# Fitting a nanobody to the helix and strand of HypA

A site that mixes charged and hydrophobic side chains poses a chemical problem: a binder has to cover nonpolar surface without stranding charges or backbone groups away from water. Here that surface spans a helix and a strand of the hydrogenase maturation factor HypA, from the Bacteroidota/Chlorobiota group, and the binder is a 121-residue nanobody.

Target sequence: MHELSIAEQILDIANEYSERENVKAVQEIELEIGSLSGIEVDALTFALDVVTKNTVLHNAKVTIIDVPARARCESCSHEFLLEDFFSPCPECGAFQTETIQGQELRVKSLIVNDG

Starting nanobody: QVQLVESGGGVVQPGRSLRLSCAASGFTSSIEAMGWYRQAPGKQRELVARILTRKGSPNYADSVKGRFTISRDNSKNTMYLQMNSLKPEDTAVYYCAASEDAGTIEGYDYWGQGTQVTVSS

All structures and binding outcomes here are computed, and none is measured. Numbering runs sequentially along each chain, without an antibody scheme. Each mutant is compared with the reference, meaning the best design up to that point.

## G103->I

Mutant G103->I is classed as affinity-reducing in the prediction. In CDR3, G103 makes a backbone hydrogen bond with target V107, whereas the isoleucine mutant cannot be placed reliably. A side chain that branches so near the backbone may crowd this pairing. Glycine stays.

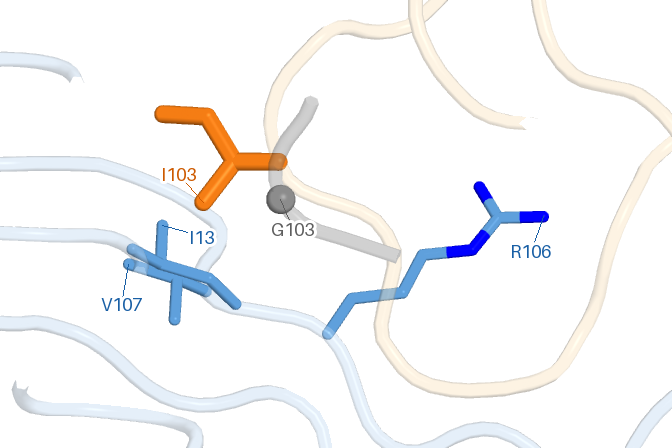
G103->I beside target I13, R106 and V107, with the old side chain gray, the new one orange and target residues blue. Throughout, dashed lines are the polar contacts of just the one model drawn; the description keeps to bonds found in a majority of the models.

## A102->L

For A102->L, predicted binding is stronger than that of the reference. Alanine only grazes target I13, while leucine rests against E16 and Y17 on the target helix, so the extra reach probably buries more surface. Binder E32 also gains a salt bridge with target R20. This mutant becomes the reference.

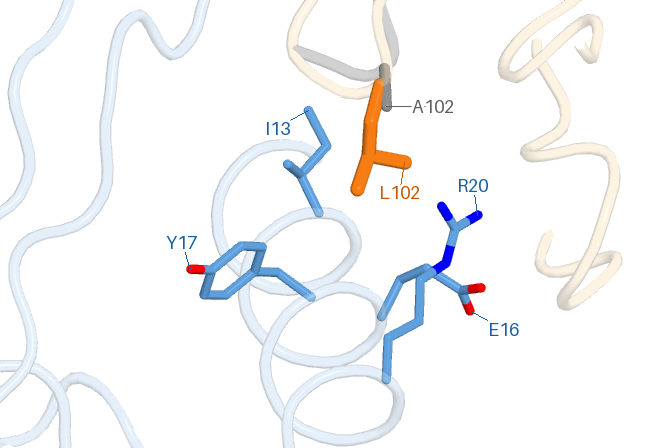
A102->L with target I13, E16, Y17 and R20.

## I105->Q

Once I105->Q is introduced, the modelled interaction weakens sharply. Binder I105 nestles among target Q9, I10, I13 and L105, and hydrogen-bonds to the backbone of that leucine. Glutamine yields no dependable pose, plausibly because its amide is costly to bury in such nonpolar surroundings.

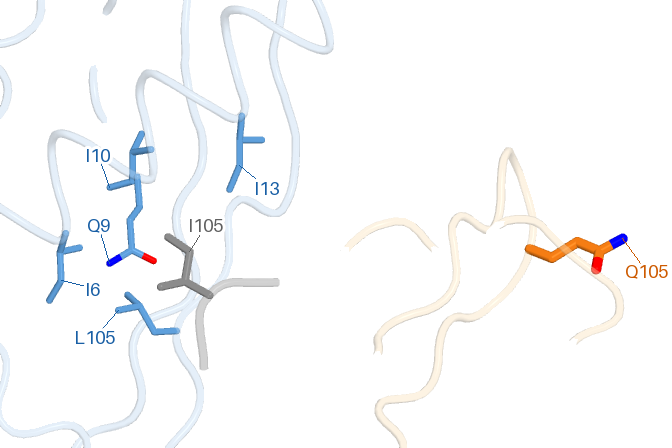
I105->Q overlaid on the reference pose, with target Q9, I10, I13 and L105.

## E32->R

Under E32->R, predicted affinity moves downward. This CDR1 swap replaces a salt bridge to target R20 with neighboring positive charges, which likely repel. Binder R54 also loses its packing against R20, and a new contact between framework Q44 and target F85 evidently does not compensate.

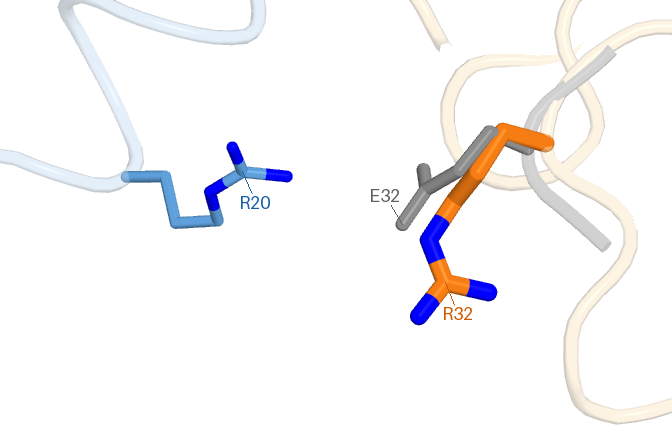
E32->R beside target R20.

## T104->S

The short version for T104->S: worse binding is expected. Threonine and serine both merely brush target L105 and R106, so the contacts do not explain the result. Threonine may better support an extended CDR3 backbone, and it stays.

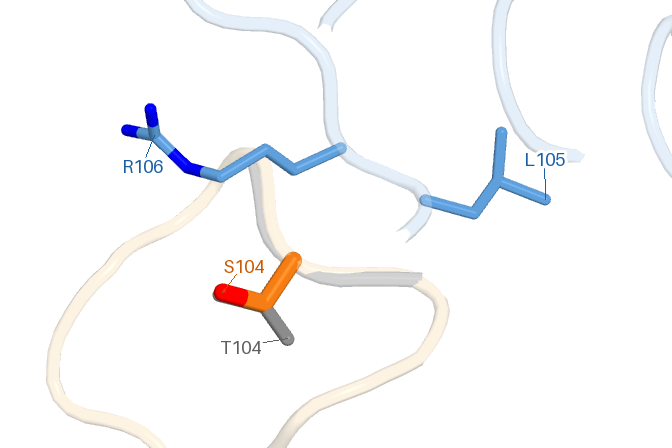
T104->S with target L105 and R106.

## L52->Y

Mutant L52->Y is predicted to be strongly affinity-reducing. In CDR2, L52 lies against D12, I13 and E16 of the target helix. With tyrosine there is no convincing placement, which suggests that the long, rigid ring does not fit the space leucine occupies.

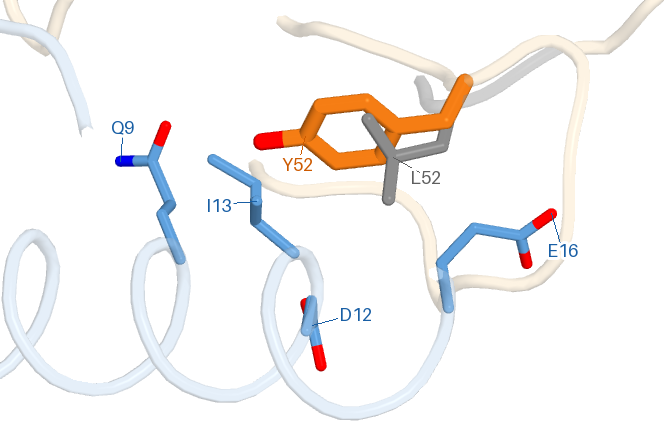
L52->Y overlaid on the reference pose, with target Q9, D12, I13 and E16.

## R50->S

For R50->S, computed binding is far weaker than that of the reference. R50, also in CDR2, leans on target I13, a reminder that arginine offers packing surface as well as charge. Serine is probably too short to substitute, and the mutant's position on the target is uncertain.

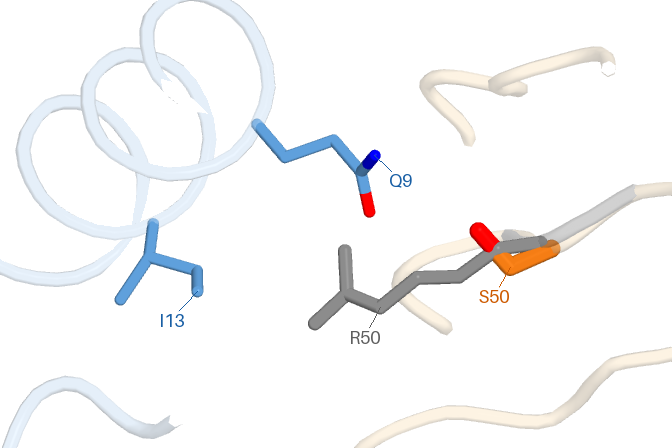
R50->S overlaid on the reference pose, with target Q9 and I13.

## E106->F

Once E106->F is introduced, the predicted interaction weakens. Binder E106 both packs against target L105 and hydrogen-bonds to its backbone. Phenylalanine keeps the bond but loses the packing, so in this loop the ring seems to find no useful seat. The reference keeps glutamate.

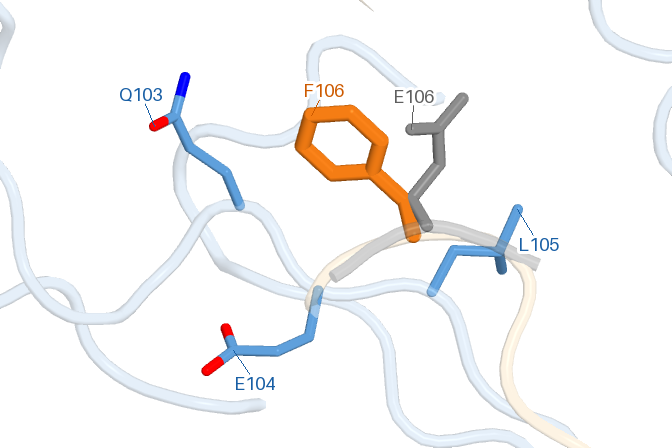
E106->F with target Q103, E104 and L105.

## L102->V

Under L102->V, modelled affinity falls. Leucine's packing against target E16 and Y17 gives way to glancing contact with target I13, E16 and R20. Alanine also ranks below leucine here, so the position appears to need length as well as hydrophobicity.

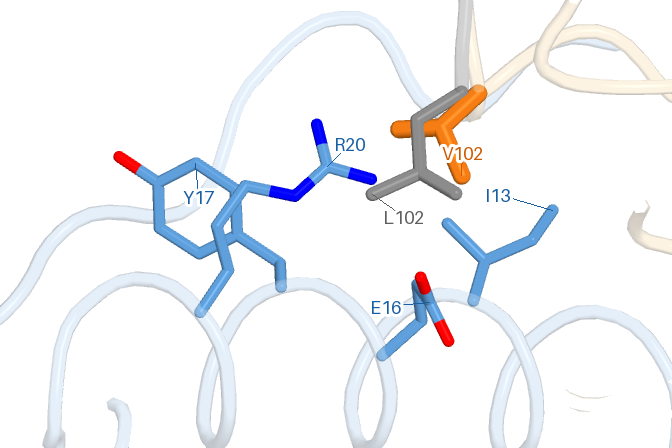
L102->V with target I13, E16, Y17 and R20.

## G107->K

In short, G107->K is expected to bind much worse. Binder G107 has no consistent contact with the target, and the lysine mutant has no reliable pose, so contacts offer no explanation. A long, positive side chain might disturb the loop or its approach to the target.

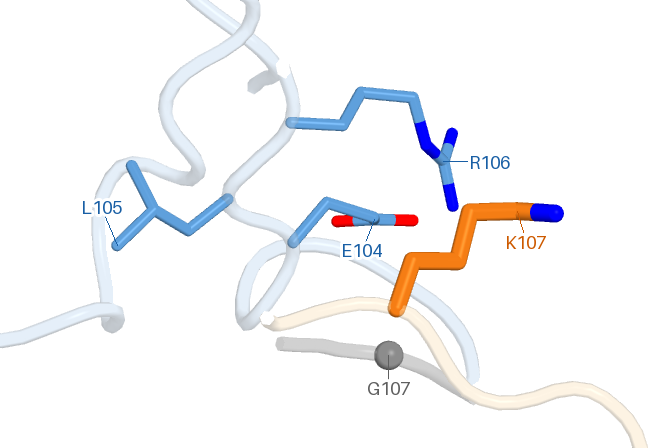
G107->K overlaid on the reference pose, with target E104, L105 and R106.

## G103->F

The prediction classes G103->F as affinity-enhancing. The backbone bond to target V107 survives, and the ring now lies against target I13, Y17, V107 and L110, bridging helix and strand. Binder R50 gains packing and a hydrogen bond with target Q9, and binder I105 reaches target R106.

Since isoleucine fares worse than glycine here, albeit in the starting design, shape probably matters: phenylalanine carries its flat bulk farther from the backbone. The reference is now A102->L + G103->F.

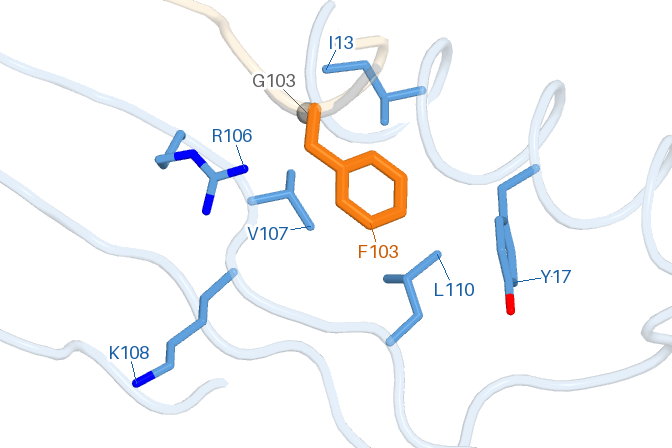
G103->F with target I13, Y17, V107 and L110.

## I105->S

The I105->S mutant is predicted to bind far more weakly than the reference. Isoleucine here contacts target Q9, I10, I13, L105 and R106, and with serine no trustworthy complex emerges. Both a small and a larger polar replacement fare badly, which points to a need for nonpolar bulk.

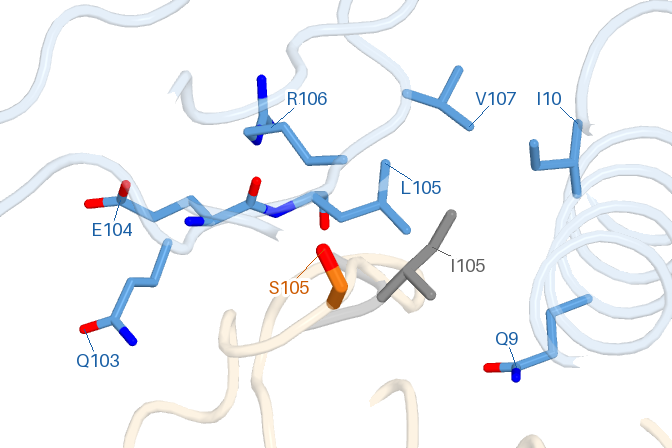
I105->S overlaid on the reference pose, with target Q9, I10, L105 and R106.

## E106->F alongside F103

Once E106->F enters this reference, the modelled interaction strengthens. Phenylalanine now preserves both the backbone bond and the packing with target L105. Elsewhere, binder R50 trades its hydrogen bond to target Q9 for a salt bridge with target D12, binder Y60 gains a backbone hydrogen bond to target S5, and binder K65 pairs with target E8.

The only difference from the earlier E106->F mutant is binder F103, which may seat the loop so that the second ring fits. F106 is carried forward.

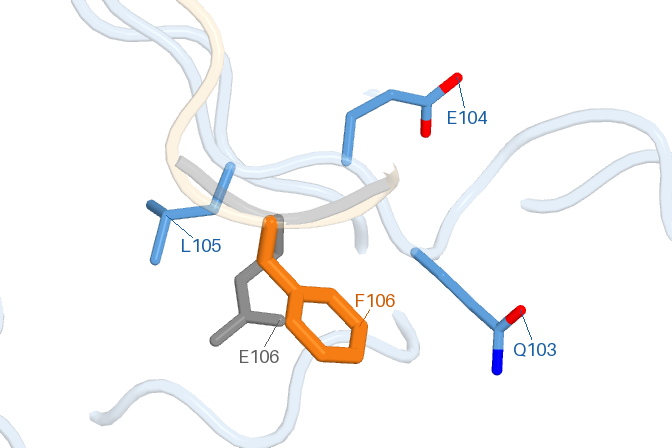
E106->F with target Q103, E104 and L105.

## D101->W

Under D101->W, computed affinity drops steeply. Binder D101 forms a salt bridge with R106 on the target strand, and the tryptophan mutant cannot be positioned with confidence. Lost charge pairing, added bulk or both could be responsible.

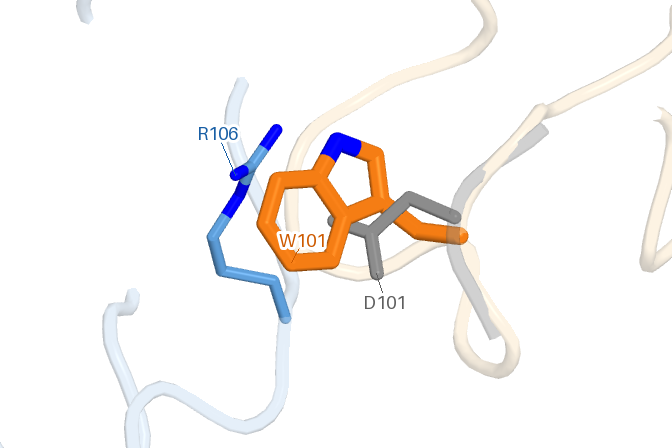
D101->W overlaid on the reference pose, with target R106.

## G107->P

The short version for G107->P: better binding is predicted. Proline packs against target E104, where glycine has no lasting contact. Binder N59 gains a hydrogen bond to target E8, while binder I105 loses its packing with target R106. Unlike lysine, proline is compact and restricts the backbone, so it may steady a suitable loop shape. It joins the reference.

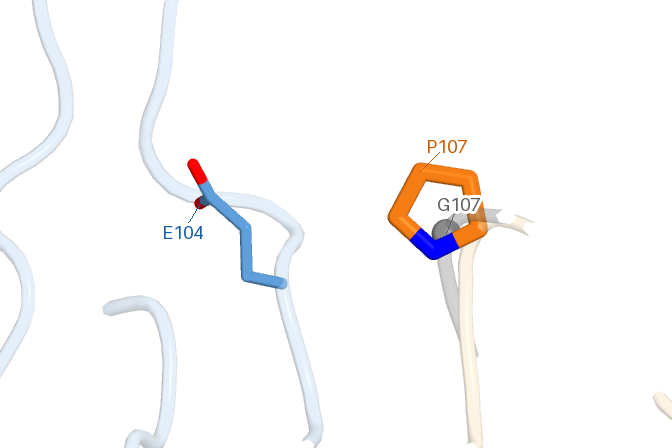
G107->P beside target E104.

## S57->T

Mutant S57->T comes out roughly affinity-neutral in the prediction. In CDR2, threonine rests on target D12, which serine only skims, but binder N59 loses a hydrogen bond to target S5. The changes may offset each other, and serine stays.

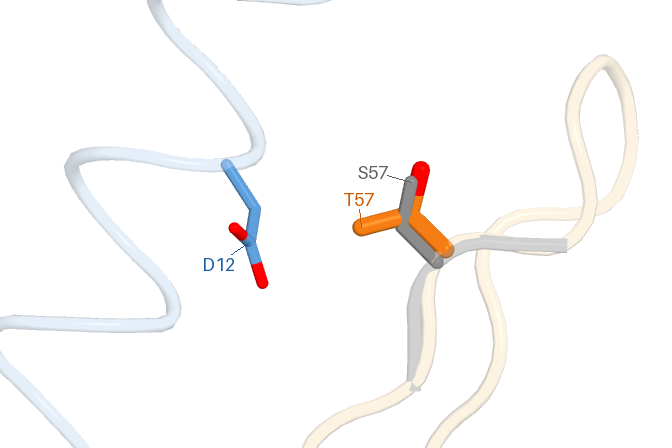
S57->T beside target D12.

## F106->L

For F106->L, predicted binding is weaker than that of the reference. Leucine retains the backbone bond to target L105 but loses the ring's packing against target Q103 and L105. Binder R50 also stops packing against target D12. In this loop, the broader aromatic side chain seems to cover surface that leucine cannot.

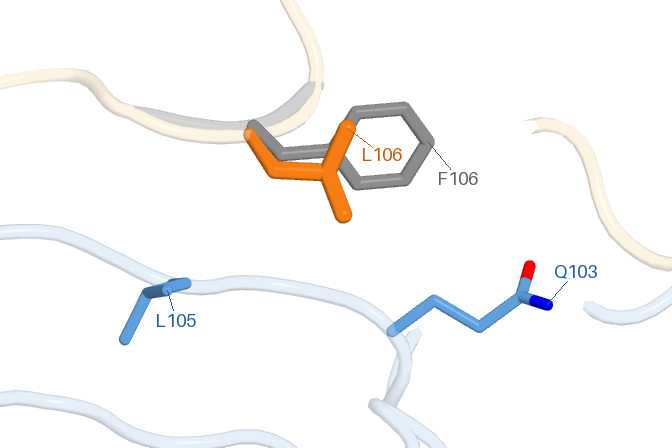
F106->L with target Q103 and L105.

## A102->L + G103->F + E106->F + G107->P

The best design of the series carries these four CDR3 swaps and ranks far above the start in predicted binding.

Final sequence: QVQLVESGGGVVQPGRSLRLSCAASGFTSSIEAMGWYRQAPGKQRELVARILTRKGSPNYADSVKGRFTISRDNSKNTMYLQMNSLKPEDTAVYYCAASEDLFTIFPYDYWGQGTQVTVSS

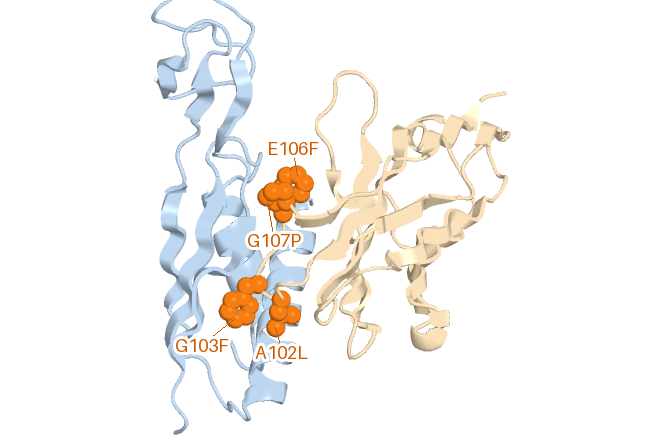
The final complex, with HypA pale blue, the nanobody pale orange and side chains that differ from the start as orange spheres.

The predictions favor a CDR3 that pairs its backbone with the target strand, through binder positions 103, 105 and 106, while covering the nonpolar surface between strand and helix. On the binder, that means leucine's reach at 102, an aromatic ring at 103, isoleucine's nonpolar bulk at 105, threonine over serine at 104 and proline at 107. Phenylalanine at 106 is favored only in designs that already have F103.

Around this core, the favored design matches charges: binder D101 with target R106, binder E32 with target R20, and binder R50, R54 and K55 with the acidic stretch of target D12, E16 and E19. Binder L52 fits against the helix, and binder N59 hydrogen-bonds to target S5, E8 and Q9.

The largest predicted penalties come from polar residues at binder position 105, large aromatics at 52 or 101, serine at 50 and lysine at 107. The predictions also disfavor isoleucine at 103, shorter side chains at 102, leucine in place of the ring at 106, and a positive charge at 32 facing target R20.